The target is a VRR-NUC domain-containing protein from unclassified Caudoviricetes: MTPEGKVKKFIDKYMAEHFPEAWKYNPPGGAFGKAGVPDKFFLYKGVLIAIEAKAEDGKPTKLQLRNLQQLKEQGAIAAIVKGENLERMDQIRKAVKELLVKRGVETW

The starting design is a 76-residue minibinder: DPVESDFRVNITLGENSVSMRVNYTRKKGGKETREVLKVTIPLKKKKGRKKERKKAIDPLMHKAIQFLWYLADKNQ

The binder's helix lies across a largely hydrophobic target surface that includes Trp23, Tyr25, Phe32, Phe41 and Leu71. Alongside it, the binder's first strand covers target Leu43, pairs with the backbone of target Gly46 and reaches the basic target residues Lys102 and Arg103. All structures and effects on binding here are computed predictions, not measurements. Each mutant edits the template, meaning the best binder so far.

## Ile57→Tyr

Taken on its own, Ile57→Tyr is predicted to disfavor binding strongly. The helix isoleucine rests against target Trp23, where a larger phenol ring may not fit. That is only an inference, since the mutant cannot be placed reliably on the target.

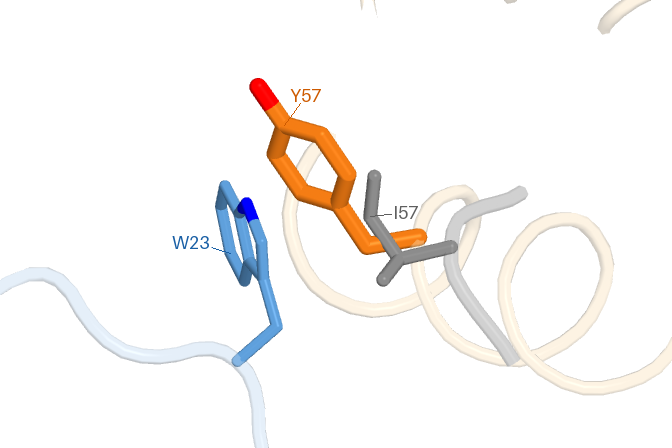
Ile57→Tyr overlaid on the template's pose, with the old side chain gray, the new one orange and target Trp23 blue. These views use one predicted model apiece and draw its polar contacts as dashes; the text goes by what most predictions agree on, which may be fewer bonds.

## Trp69→Phe

Of the template and the Trp69→Phe mutant, the better predicted binder is the mutant, which becomes the template. Phenylalanine keeps the contacts with target Phe32, Lys34, Asn67 and Leu71, giving up target Val37, Pro38, Phe41 and a hydrogen bond to target Gln70. Binder Ala72 and Asn75 now lean on target Gln70 and Gln74 respectively, suggesting that the helix seats better without the bulky indole.

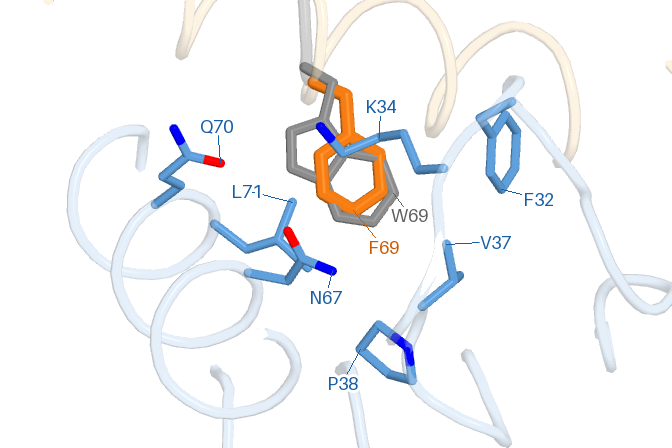
Trp69→Phe among target Phe32, Lys34, Asn67, Gln70 and Leu71.

## Leu68→Met

Leu68→Met leaves the modelled hold on the target about as it was. Leucine touches target Leu71 and Gln74, and the longer methionine adds target Leu48, Gly75 and Ala76. Binder Phe7 and Asn75 lose some packing, which may offset the gain, and leucine stays.

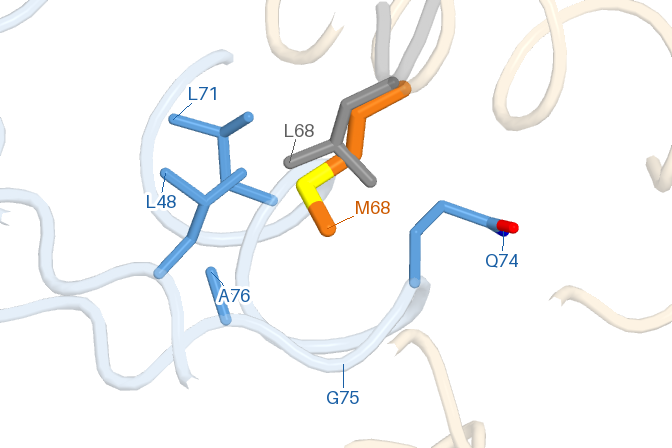
Leu68→Met with target Leu48, Leu71, Gln74, Gly75 and Ala76.

## Ile11→Glu

The computed binding outlook for Ile11→Glu is strongly negative. Isoleucine extends from the first strand onto target Leu43. No dependable pose emerges for the mutant, but a carboxylate would probably be costly to bury against that hydrocarbon.

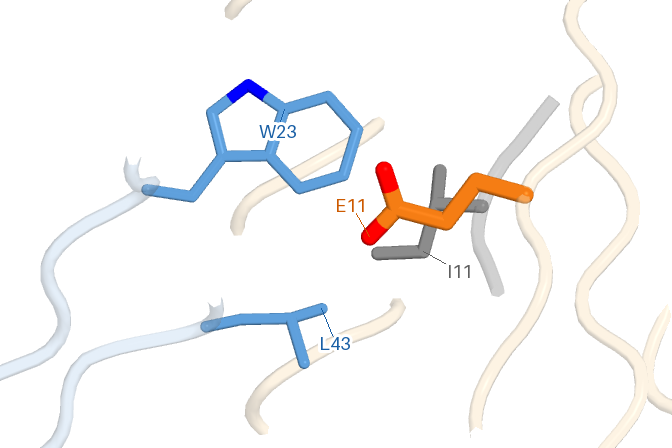
Ile11→Glu overlaid on the template's pose, near target Trp23 and Leu43.

## Ile11→Pro

By itself, Ile11→Pro is expected to disfavor binding severely. Again the docking is uncertain. Proline lacks an amide hydrogen and suits strands poorly, so it may distort the backbone as well as remove isoleucine's cover of target Leu43.

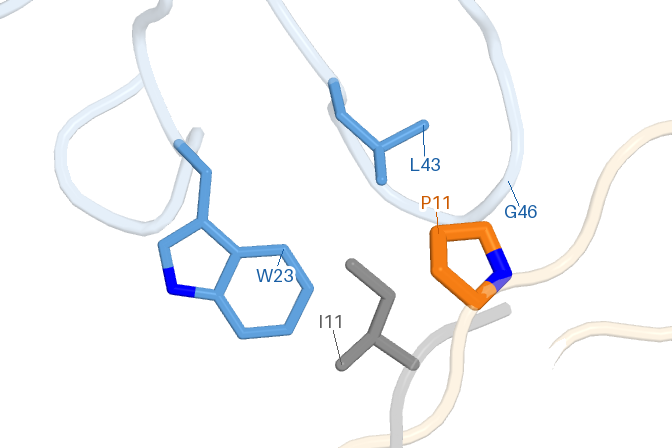
Ile11→Pro overlaid on the template's pose, near target Trp23, Leu43 and Gly46.

## Gln66→Arg

Between the template and Gln66→Arg, neither is clearly the better predicted binder. Both side chains lie against target Phe32, presumably through methylene groups that either can supply. Glutamine stays.

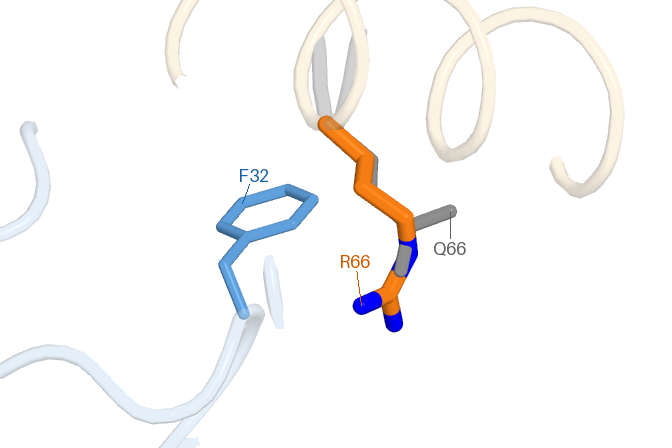
Gln66→Arg beside target Phe32.

## Leu71→Ile

Leu71→Ile leaves the binder's predicted grip essentially unchanged and is not kept. The leucine only grazes target Gln74, whereas isoleucine sits against it. Binder Asp73 gains a hydrogen bond to target Gln70 and binder Asn75 loses packing against target Gln74, apparently an even trade.

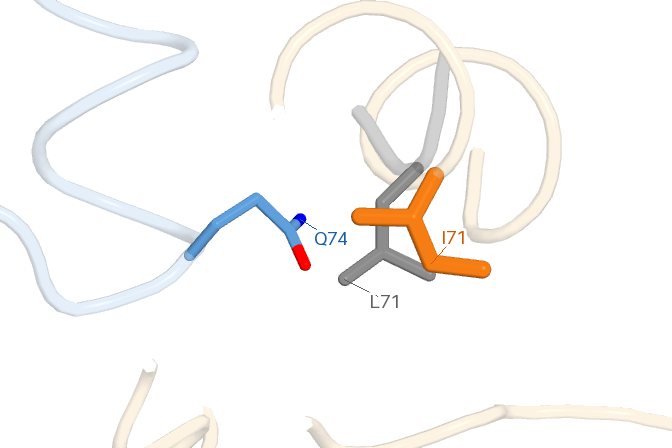
Binder Leu71→Ile beside target Gln74.

## Pro59→Lys

For Pro59→Lys the computed outlook is positive, and the edit joins Phe69 in the template. Neither residue touches the target steadily. Elsewhere, binder Tyr24 gains packing and a hydrogen bond with target Gln74, and binder Phe69 reaches target Val37. The effect looks indirect: replacing proline restores a backbone amide hydrogen and may let the helix settle differently.

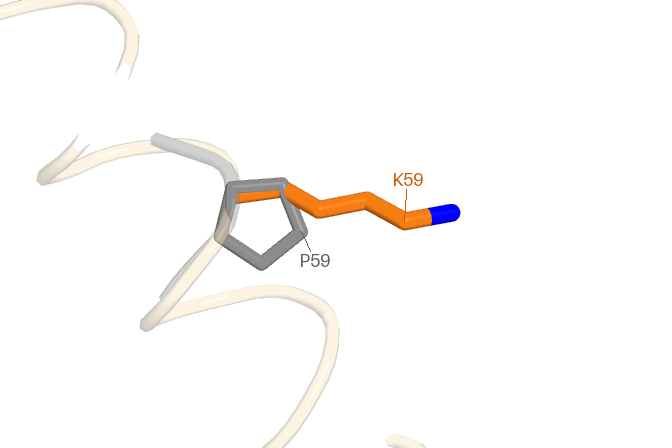
Pro59→Lys, with no target residue near enough to draw.

## Leu68→Pro

In isolation, Leu68→Pro appears neutral for predicted binding, which is surprising for a proline within a helix. It preserves leucine's contacts with target Leu71 and Gln74. Binder Met61 loses target Trp23, Phe41 and Phe42, while binder Leu13, His62 and Ile65 pick up contacts that may compensate. The template keeps leucine.

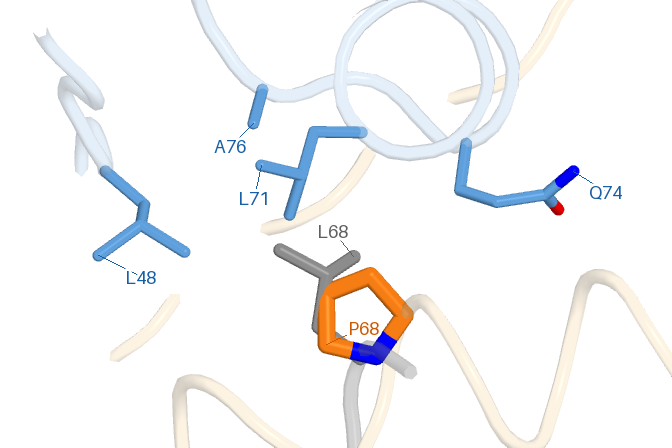
Leu68→Pro with target Leu48, Leu71, Gln74 and Ala76.

## Phe7→His

Set against Phe7→His, the template is the better predicted binder. Phenylalanine lies on target Leu48 and Gly75. Histidine keeps both, hydrogen-bonds to their backbones and adds target Ala76, but the salt bridge from binder Asp73 to target Lys34 disappears, along with some helix packing. The new bonds may not repay burying a more polar ring.

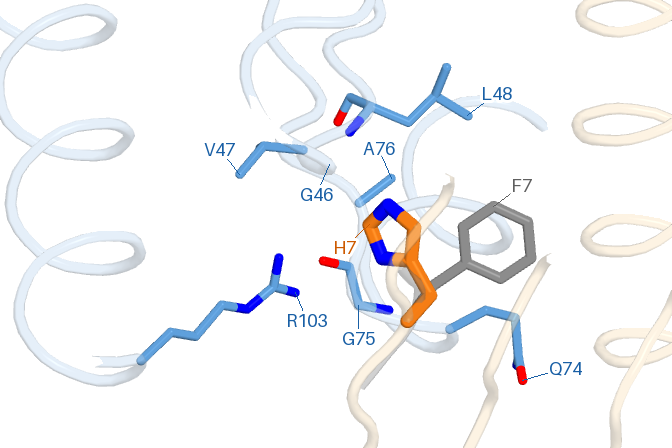
Phe7→His with target Leu48, Gly75, Ala76, Arg103 and their neighbors.

## Asp58→Tyr

Asp58→Tyr leaves the modelled hold much the same, so aspartate stays. Both residues contact target Tyr25, and tyrosine adds a hydrogen bond to the backbone of target Asn26. Binder Ile11 gains target Trp23, while binder Met61 trades target Phe41 for target Lys24. There seems to be room for a ring, but little reward.

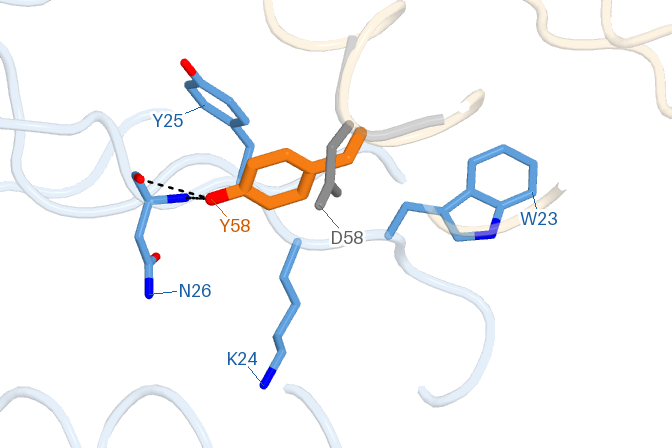
Asp58→Tyr alongside target Trp23, Lys24, Tyr25 and Asn26.

## Phe7→Ser

The predicted outlook for Phe7→Ser is negative. Serine hydrogen-bonds to the backbone of target Gln74 but abandons the ring's packing against target Leu48 and Gly75, and binder Tyr24 lets go of target Gln74. Polar bonds again seem a poor substitute for a fitted nonpolar ring.

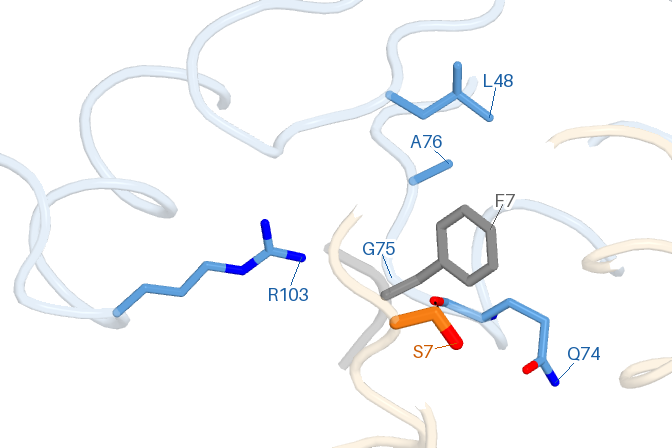
Phe7→Ser with target Leu48, Gln74, Gly75, Ala76 and Arg103.

## Lys63→Leu

Taken alone, Lys63→Leu is predicted to be binding-neutral and is not carried forward. Neither side chain makes lasting contact with the target, which probably explains why the charge matters so little.

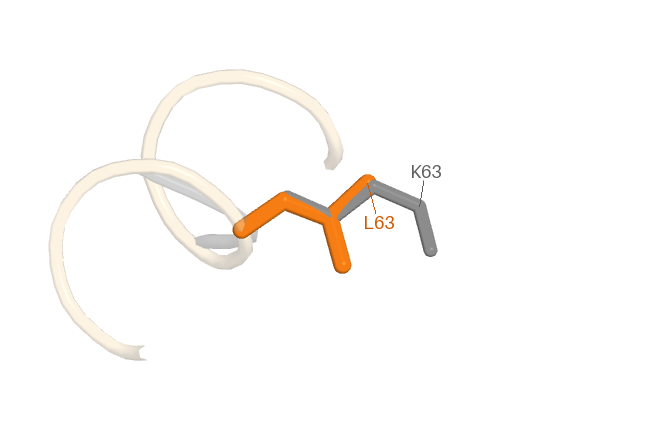
Lys63→Leu, with no target residue within drawing range.

## Glu4→Trp

Of the template and Glu4→Trp, the template is expected to bind better. Glutamate's salt bridge to target Lys102 gives way to a backbone hydrogen bond with target Gln74. Binder Asp6 and Phe7 also bond to that glutamine, while binder Ser5 loses its contacts and binder Phe7 leaves target Leu48. This apparent shift of the strand may matter more than the lost charge.

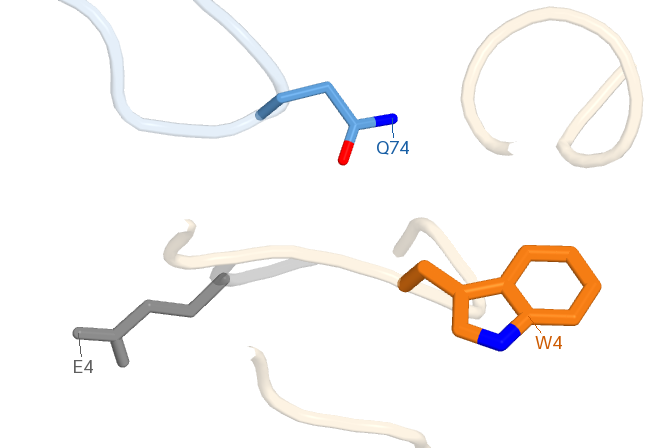
Glu4→Trp near target Gln74, with the template overlaid on the mutant's pose.

## Gln76→Glu

With Gln76→Glu, the computed hold stays about where it was. A hydrogen bond to target Arg66 becomes a salt bridge, but at the binder's last residue, mobility and water probably blunt the benefit. Glutamine is retained.

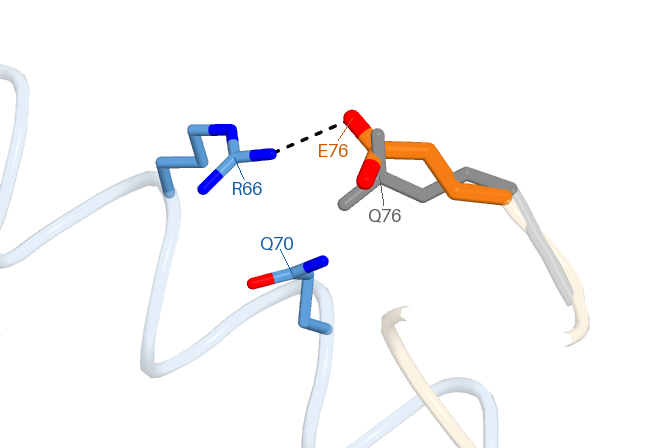
Gln76→Glu near target Arg66 and Gln70.

## Phe7→Trp

The modelled outlook for Phe7→Trp is strongly negative. Tryptophan keeps target Leu48 and the backbone hydrogen bond to target Arg103, but loses target Gly75. Binder Met61 and Phe69 lose target Phe42 and Val37 respectively. The indole may be too large, though these modest changes hardly explain so steep a drop.

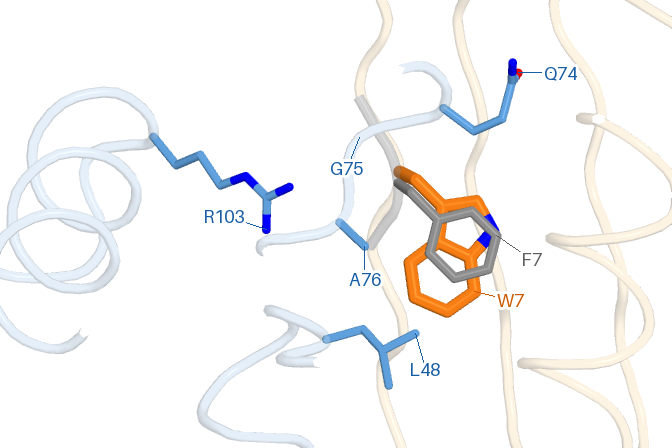
Phe7→Trp with target Leu48, Gln74, Gly75, Ala76 and Arg103.

## Glu4→Lys

On its own, Glu4→Lys appears neutral for predicted binding, and glutamate stays. Lysine forfeits the salt bridge to target Lys102 and finds no steady partner. The bridge thus looks dispensable, which supports blaming tryptophan's penalty on the strand shift.

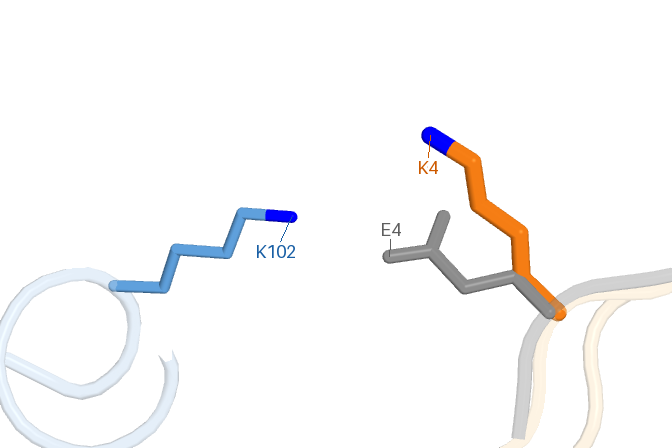
Glu4→Lys near target Lys102.

## Phe69→Val

Between the template and Phe69→Val, the prediction favors neither, so phenylalanine remains. Valine holds on to target Phe32 and Val37 but not target Lys34, Asn67 or Leu71. Binder Leu68 gains target Ala76, and binder Gln76 hydrogen-bonds to target Gln70. A smaller hydrophobic side chain seems sufficient here.

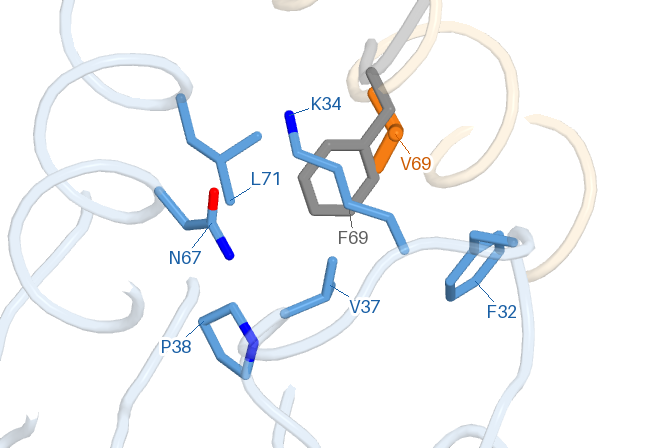
Phe69→Val among target Phe32, Lys34, Val37, Pro38, Asn67 and Leu71.

## The final design and what the target favors

The best design carries Trp69→Phe and Pro59→Lys and is predicted to bind far better than the start, with a confidently modelled interface: DPVESDFRVNITLGENSVSMRVNYTRKKGGKETREVLKVTIPLKKKKGRKKERKKAIDKLMHKAIQFLFYLADKNQ

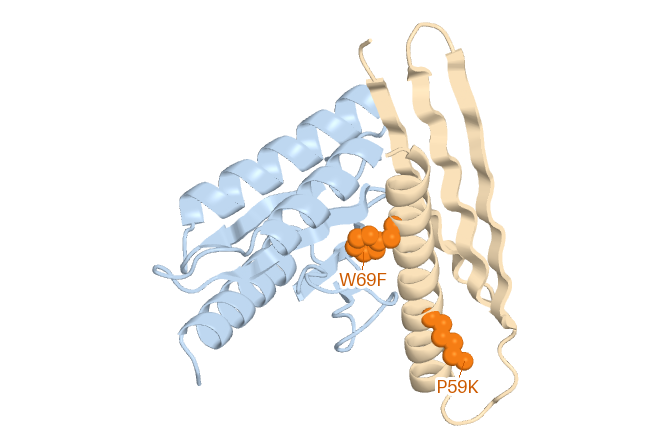
The final complex, with the target pale blue, the binder pale orange and binder Lys59 and Phe69 as orange spheres.

The predictions favor hydrophobic side chains of well-matched size: binder Phe7 on target Leu48 and Gly75, binder Ile11 on target Leu43, and binder Ile57 on target Trp23. Binder position 69, facing target Phe32 and Val37, does better with phenylalanine than tryptophan, and valine serves about as well as phenylalanine. Binder Met61, His62 and Ile65 cover the target's aromatic surface, though no mutant tests them.

The helix fares better with lysine than proline at binder position 59, although proline is tolerated at 68. Charge changes at binder positions 4, 58, 63, 66 and 76 can be absorbed but bring no clear gain. The choices that the predictions disfavor are a polar or oversized residue at binder position 7, glutamate or proline at 11, tyrosine at 57 and tryptophan at 4.